Designing a minibinder for a TfoX N-terminal domain protein

The target was a TfoX N-terminal domain-containing protein from Actinomyces, possibly just one domain of it. Its site combined strand residues, neighbouring loops and the C-terminal tail, and the binder was a helical miniprotein of 94 residues. All structures and outcomes here were computed, with no affinity measurements behind them.

Target sequence: MATTARTAERLARLLGPGARTRPMMGEYVLYWRDRVVGGLYDERLLLKDVAAVREAAPDAPLEEPYPGARPLRRLPLPDDEHSAGALVELLEAAWDQVPPPQRRCGKRDRGPRWSR

Starting binder sequence: SEEEELERILREALERAPNHGDLLDVIAEVFERFKRMGRVRRFLELLARLGEEYPRYGEFLLWIVRKARNASPEEIERFFEEILEPEREFFADN

The two are predicted to dock like this:
């Protein structure tokens, strides 16, 4: 199962210029102001379970985006300006609770750490 | 053979990697080697076989195979090379 490009495009359009979706083999990573806040997995909007998200949606179920992954909070996809605005307010509240993006580094210059 | 060596490297990672992000680094490196040999389908067959064998990461490997079976080698490469860092952040605190 997967997430359609149409769903990802609609979400980014509704959330505005702070949002960006990046394809990942049929699913999408969701960025808010250059930080990963969650993603779209099997047509589900899943957000990192930071304090702001837990406070805003304490009853939202925890679901794995894929097998073995850290569970995320499932929120309804917005379907109009009003619901999109509510999600934007949540993402703004969560933004400083998610880590900034990390640069790729040359980890491949040596073998895996555990092989020692 | 090179494929046998790459399988051994994957098996070691499946047994010892501390998290999915570090495992993905190894999977991406092995993928690149199979891609250079023109053997991407054999890479996916190897992942599927190992995914059935190893309980800790097995479902993750099978998920990759299901996503990748209809993807081009270039799309798979982009997943491992360009998108991996955001996925490491999801896995970092397991």
């Amino acid at each position: 199962m997967a997430t359609t490009a149409r769903t990802a495009e609609r979400l980014a359009r509704l959330l505005g210029p702070g949002a960006r979706t990046r394809p990942m083999m049929g699913e999408y990573v969701l960025y808010w102001r250059d930080r990963v806040v969650g993603g779209l997995y099997d047509e589900r909007l899943l957000l990192k379970d930071v304090a702001a998200v837990r406070e805003a949606a304490p009853d939202a179920p925890l679901e794995e985006p894929y097998p073995g992954a850290r569970p995320l909070r499932r929120l309804p996809l917005p379907d109009d300006e009003h619901s999109a605005g509510a999600l934007v307010e949540l993402l703004e509240a969560a933004w400083d609770q998610v880590p900034p993006p990390q640069r790729r580094c040359g980890k491949r210059d040596r073998g895996p750490r555990w092989s020692r | 053979s090179e494929e046998e060596e790459l399988e051994r490297i994957l098996r070691e990672a499946l047994e010892r990697a501390p998290n999915h992000g570090d495992l993905l680094d190894v999977i991406a490196e092995v993928f690149e080697r199979f891609k250079r040999m023109g053997r991407v389908r054999r890479f996916l067959e190897l992942l599927a076989r190992l995914g059935e064998e190893y309980p800790r990461y097995g479902e993750f490997l099978l998920w990759i195979v299901r996503k990748a079976r209809n993807a081009s080698p270039e799309e798979i490469e982009r997943f491992f090379e360009e998108i991996l860092e955001p996925e490491r952040e999801f896995f970092a605190d397991n």

At the start, binder helices 1 and 2 lay against target W114, helix 4 against Y66, P67 and E27, and helix 5 against M24, M25 and Y66. The binder's final loop reached target K48 and R70. Each trial mutated the working design, meaning the best so far, and was compared with it.

Trial 1. The I76→W variant, modelled with the target, came out as a weaker binder. In helix 5, I76 had only grazed target M25, and with tryptophan there was no reliable pose. The large ring may not have fitted, but there were no trustworthy contacts to check.

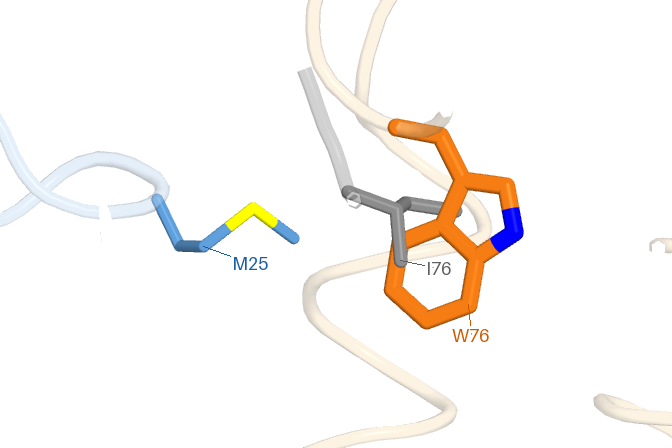
I76→W near target M25, with the old side chain gray, the new one orange and target residues blue. The close-ups each come from a single predicted structure, whose polar contacts are dashed; the text goes by what most predictions agree on, which may be fewer bonds.

Trial 2. Once D93→E was introduced, the predicted interaction stayed about the same. This final-loop residue gave up a salt bridge to target R70 and just brushed P99, while binder F90 picked up L72. The bridge was perhaps dispensable or offset by that packing, and D93 stayed.

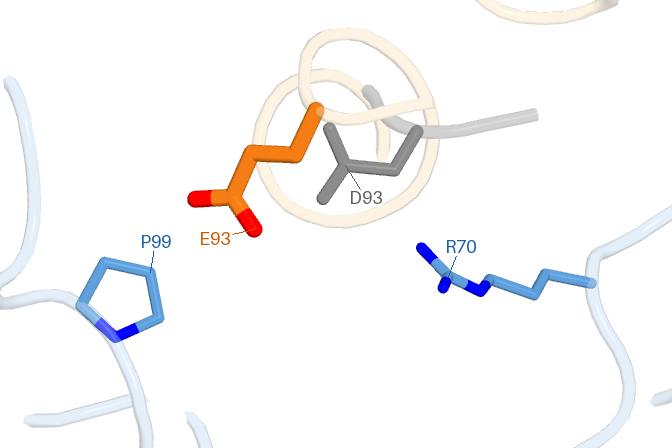
D93→E with target R70 and P99.

Trial 3. Against the working design, H20→Q was predicted to bind far better. In helix 2, histidine had rested on target G68. Glutamine kept that contact and hydrogen-bonded to the P67 backbone, plausibly because its flexible amide could reach an exposed carbonyl. The pose also shifted: binder K67 paired with target D42, E82 met V29, and R88 left the like-charged R113, though some packing on M24 and K48 was lost. The gain may therefore have extended beyond the new bond. Q20 was carried forward.

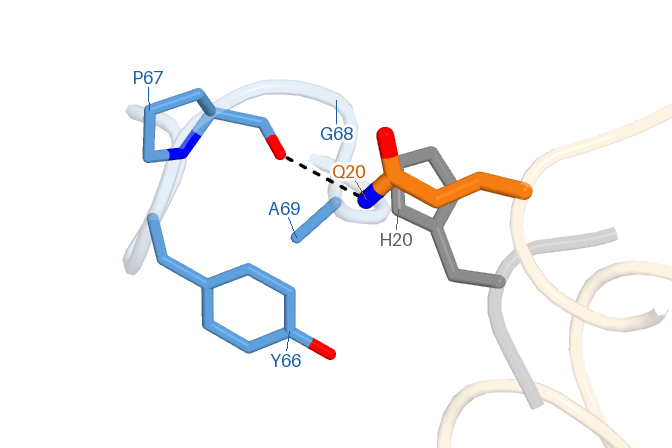
H20→Q beside target Y66, P67, G68 and A69.

Trial 4. With R16→K, D22→E and E89→S, the target was expected to be held more weakly. R16 in helix 1 had packed on target W114 and hydrogen-bonded to its backbone, D22 in helix 2 had also touched W114, and loop residue E89 had skimmed R70. The pose shifted, and none of the replacements kept a steady contact. Losing hold of the target's tail was a plausible cause, though no single mutation could be blamed.

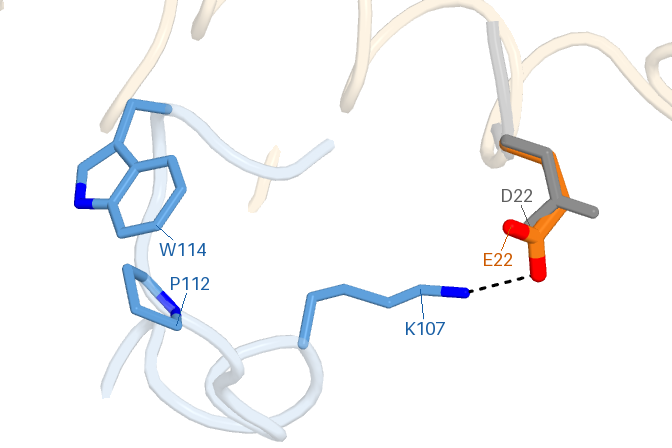
D22→E with target K107, P112 and W114.

Trial 5. The variant with D22→E, E82→V and F91→Y was a stronger binder in the model. This time E22 stayed on target W114. In helix 5, V82 kept the contacts with M24 and V29 and added R22; valine probably suited this largely nonpolar strand surface better than a carboxylate. In the final loop, F91 had lacked a steady partner, whereas Y91 hydrogen-bonded to the G68 backbone. The pose moved again, dropping the bridge from binder K67 to target D42. All three mutations were kept, sharing the credit.

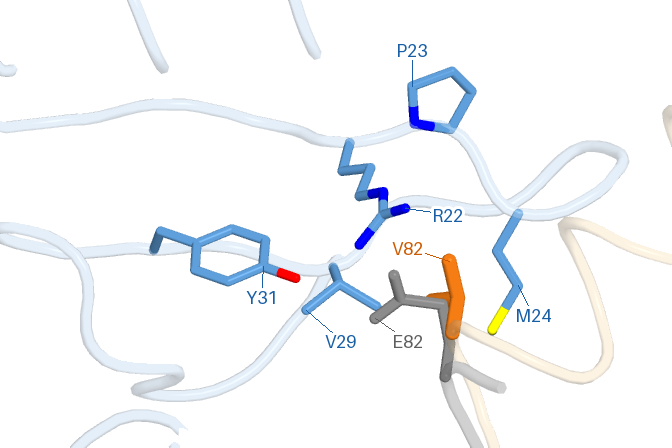
E82→V among target R22, M24, V29 and Y31.

Trial 6. Once E59→D and K67→E were introduced in helix 4, the computed interaction weakened. D59 still packed on target P67. K67 had formed a salt bridge with target E27 and a hydrogen bond to the M1 backbone. E67 lost both and placed a negative charge beside E27, which a new bond to the G26 backbone apparently could not offset. The charge reversal was the likelier culprit.

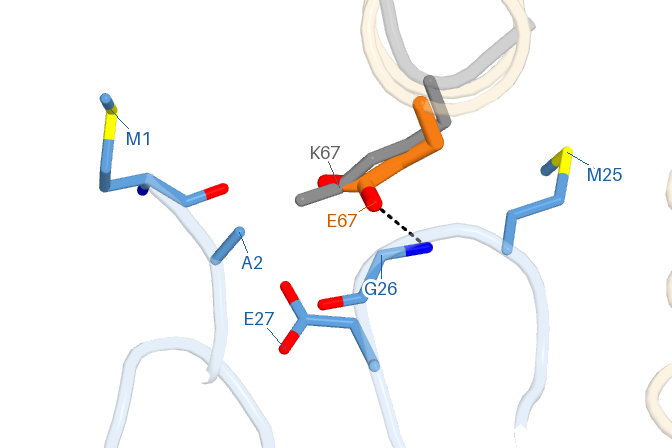
K67→E with target M1, M25, G26 and E27.

Trial 7. Compared with the working design, R16→M with E75→W was predicted to bind far worse. R16 had lain against target W114, and E75 in helix 5 had made glancing contact with M25. The variant had no dependable pose, so the cause stayed unclear. It did echo both the earlier replacement of R16 and the earlier tryptophan near M25.

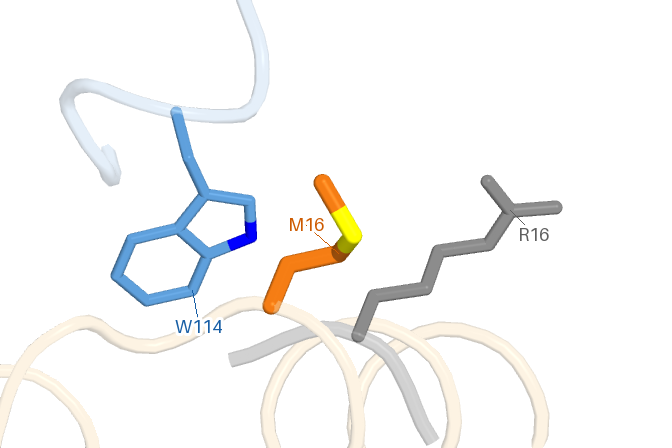
R16→M at target W114.

Trial 8. With P86→V and F90→D, the model had the target held more tightly. P86 in helix 5 had no steady contact by then, while V86 packed on target V29. Valine also restored the backbone NH that proline lacks, possibly steadying the helix. D90 stayed against target R70, as phenylalanine had, and added a hydrogen bond through its own backbone. Binder E12 also reached W114. Both mutations joined the working design.

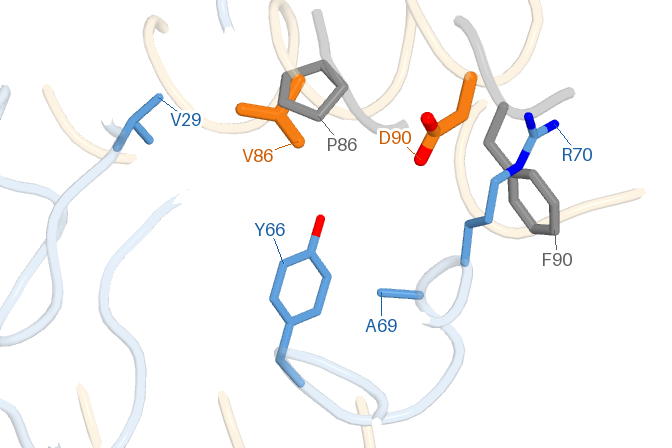
P86→V and F90→D with target V29, Y66, A69 and R70.

Trial 9. Modelled in complex, the variant with D25→E and D93→N seemed no different as a binder. Position 25 in helix 2 had no lasting target contact with either acid. D93 had by now lost its partner, and N93 packed on target P99, while binder E12 left W114. These peripheral changes apparently mattered little and were not kept.

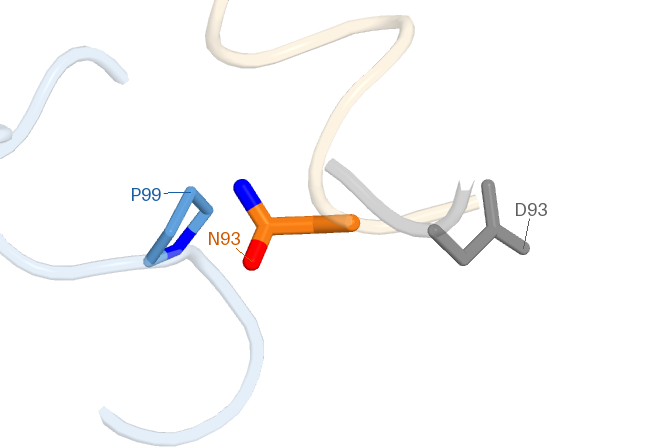
D93→N near target P99, with the old binder laid onto the new pose.

Trial 10. After V82→L and I83→W in helix 5, the predicted interaction weakened. L82 touched the same target residues as valine: R22, M24 and V29. I83 had spanned M24 and Y66, but W83 lost M24 while gaining a hydrogen bond to Y66. Binder E85 also lost its hydrogen bond to target Y31. Enlarging adjacent side chains may have disturbed how the helix sat on the strands.

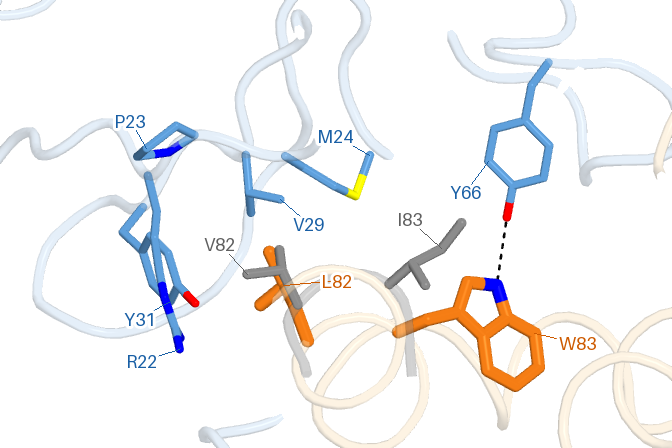
V82→L and I83→W with target R22, M24, V29, Y31 and Y66.

Trial 11. Relative to the working design, D90→A with N94→I was expected to bind about equally well. A90 stopped packing on target R70 but kept the backbone hydrogen bond, which needs no particular side chain. The terminal N94 had been free of steady contacts, and isoleucine only brushed Q97. The result suggested that the acid at 90 was not essential at this stage. The working design stood.

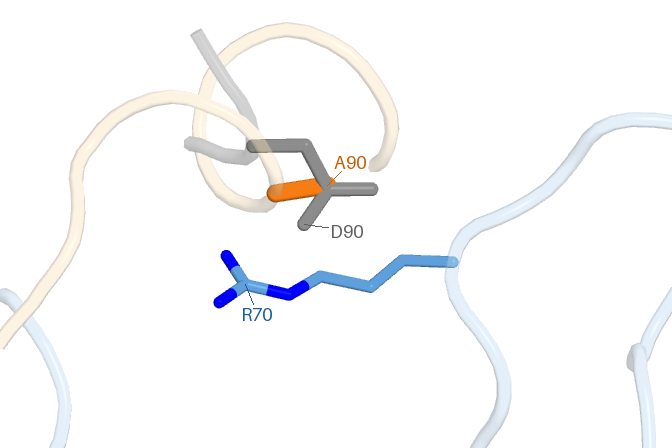
D90→A beside target R70.

Trial 12. With K67→M and A71→W, the predicted hold on the target was weaker. M67 still packed on target M25 and E27, but without lysine's amine it lost the E27 salt bridge and the bond to the M1 backbone. In the loop after helix 4, W71 packed on M25, which alanine had scarcely reached. Together with trial 6, this pointed to a need for positive charge at 67, although neither trial changed it alone.

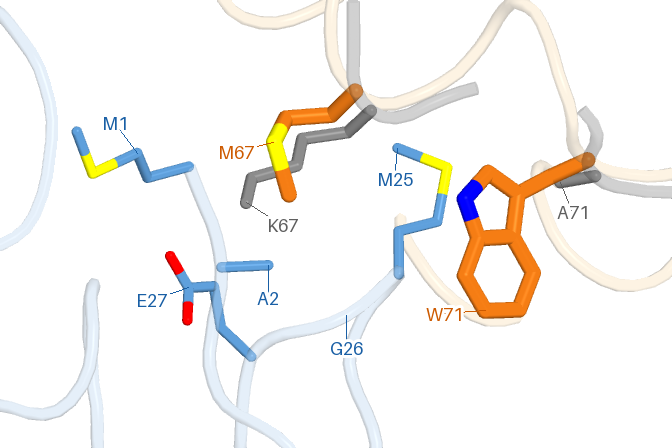
K67→M and A71→W with target M1, M25 and E27.

Trial 13. The variant carrying E12→R, E75→D and F79→M was modelled as a weaker binder. In helix 1, R12 traded target W114 for packing and a backbone bond at R116. D75 lost a faint contact with M25. In helix 5, F79 had covered both M24 and M25, whereas M79 reached only M25. Binder K67 also stopped packing on E27, and I83 on Y66. Losing the broad aromatic ring may have loosened this region, though its effect was not isolated.

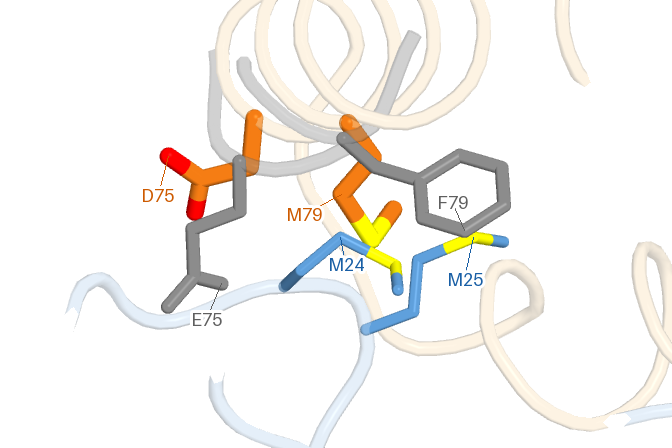
F79→M and E75→D with target M24 and M25.

Trial 14. When D93→N was introduced alone, the computed interaction was essentially unaltered. Neither side chain made a steady target contact, so removing the charge had little to act on. This agreed with the earlier trials at 93, and aspartate remained.

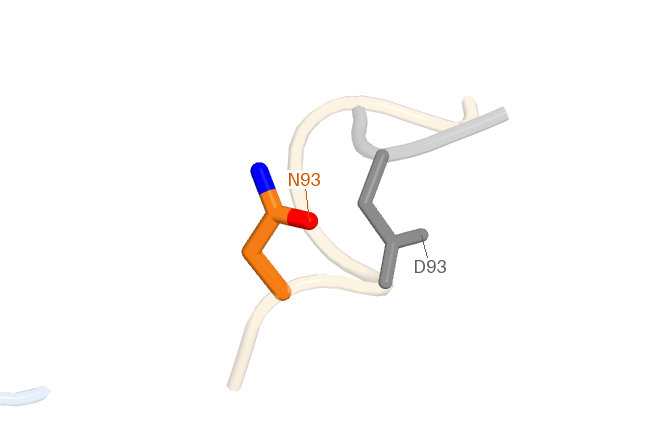
D93→N, with the old binder laid onto the new pose and no target residue close enough to draw.

Trial 15. Against the working design, I83→L with E89→S was predicted to bind better. L83 kept isoleucine's packing on target M24 and Y66. E89 had formed a salt bridge with target K48; serine instead hydrogen-bonded to K48 through both side chain and backbone, and packed on V36. Binder D90 gained a salt bridge to R70, Y91 packed on K48, and R88 moved away from the like-charged R104. The smaller residue may have let the loop settle closer. E89→S had also been part of the weaker variant in trial 4, so any benefit probably depended on its surroundings. Both mutations were kept.

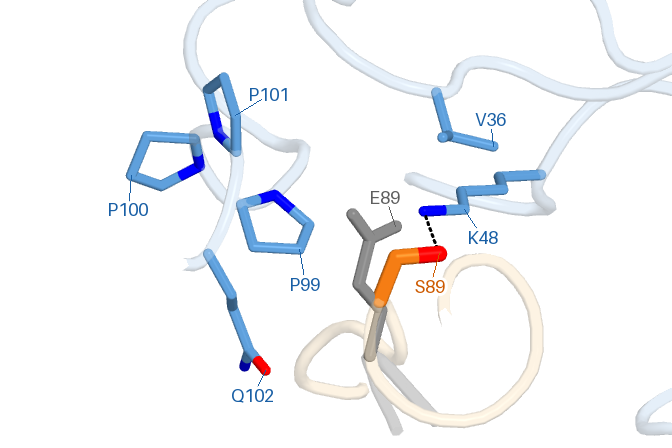
E89→S with target V36, K48, P99 and Q102.

Trial 16. With A13→F and Y91→W, the target was expected to be held about as tightly. F13 in helix 1 packed on target W114, as alanine had. Y91 had sat among K48, D49, V50 and R70, hydrogen-bonding to D49 and R70. W91 kept most of this and added L72, but lost the side-chain bond to R70. Binder D25 and E29 gained contacts with the target's tail, while S89 left V36. Gains and losses may have cancelled, and neither mutation was kept.

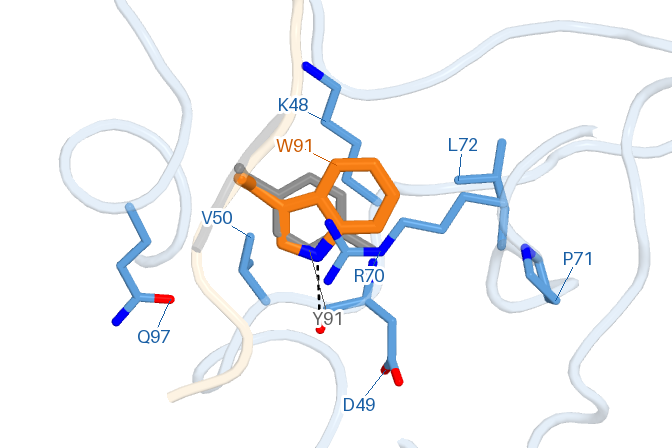
Y91→W among target K48, D49, V50, R70 and L72.

Trial 17. The E12→M variant seemed no different as a binder in the model. Methionine touched target S115 where glutamate had touched W114. That contact had also vanished with little effect in trials 9 and 11, so it was probably minor. E12 stayed.

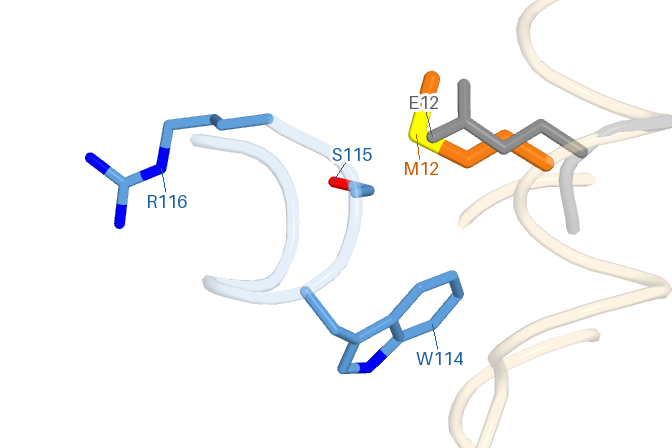
E12→M with target W114, S115 and R116.

The best design overall came from trial 15, combining H20→Q, D22→E, E82→V, I83→L, P86→V, E89→S, F90→D and F91→Y. It was predicted to bind far better than the start, with a confidently modelled interface.

Final binder sequence: SEEEELERILREALERAPNQGELLDVIAEVFERFKRMGRVRRFLELLARLGEEYPRYGEFLLWIVRKARNASPEEIERFFEVLLEVERSDYADN

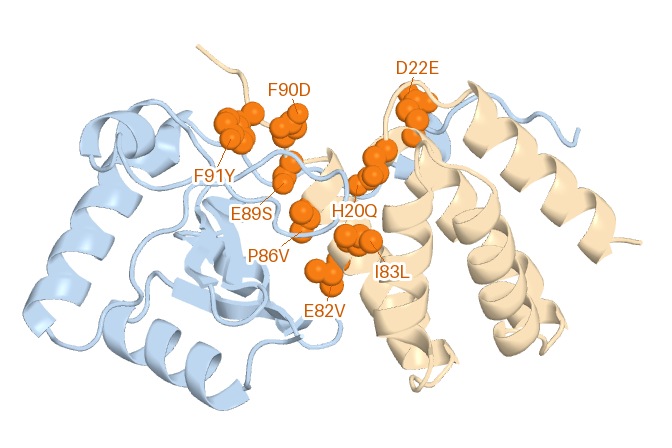
The whole final complex, with the target pale blue, the binder pale orange and side chains that differ from the start as orange spheres.

The predictions favored a nonpolar face on binder helix 5, with aromatic F79 over target M24 and M25 and modest aliphatic side chains at 82, 83 and 86 against M24, V29 and Y66. Around it, binder E81 and E85 paired with target R22, and E87 hydrogen-bonded to Y66. Binder F60 and W63 also covered Y66, though these supporting residues were never varied.

Among polar contacts, the best-supported choice was glutamine at binder 20, bonding to the target P67 backbone. The models also favored lysine at 67 opposite target E27. In the final loop, they favored a small hydrogen-bonding residue at 89 beside target K48 and an aromatic at 91 between K48 and R70, where tyrosine and tryptophan seemed comparable. Binder 90 and 93 tolerated losing their charge before the loop made its final contacts.

The predictions argued against tryptophan at binder 76 and, less directly, at 71, 75 and 83, as well as against removing the charge at 67 or the ring at 79. Keeping R16 also looked prudent, although it made no steady contact in the final model. Most mutations came in groups, so these preferences were best supported in combination.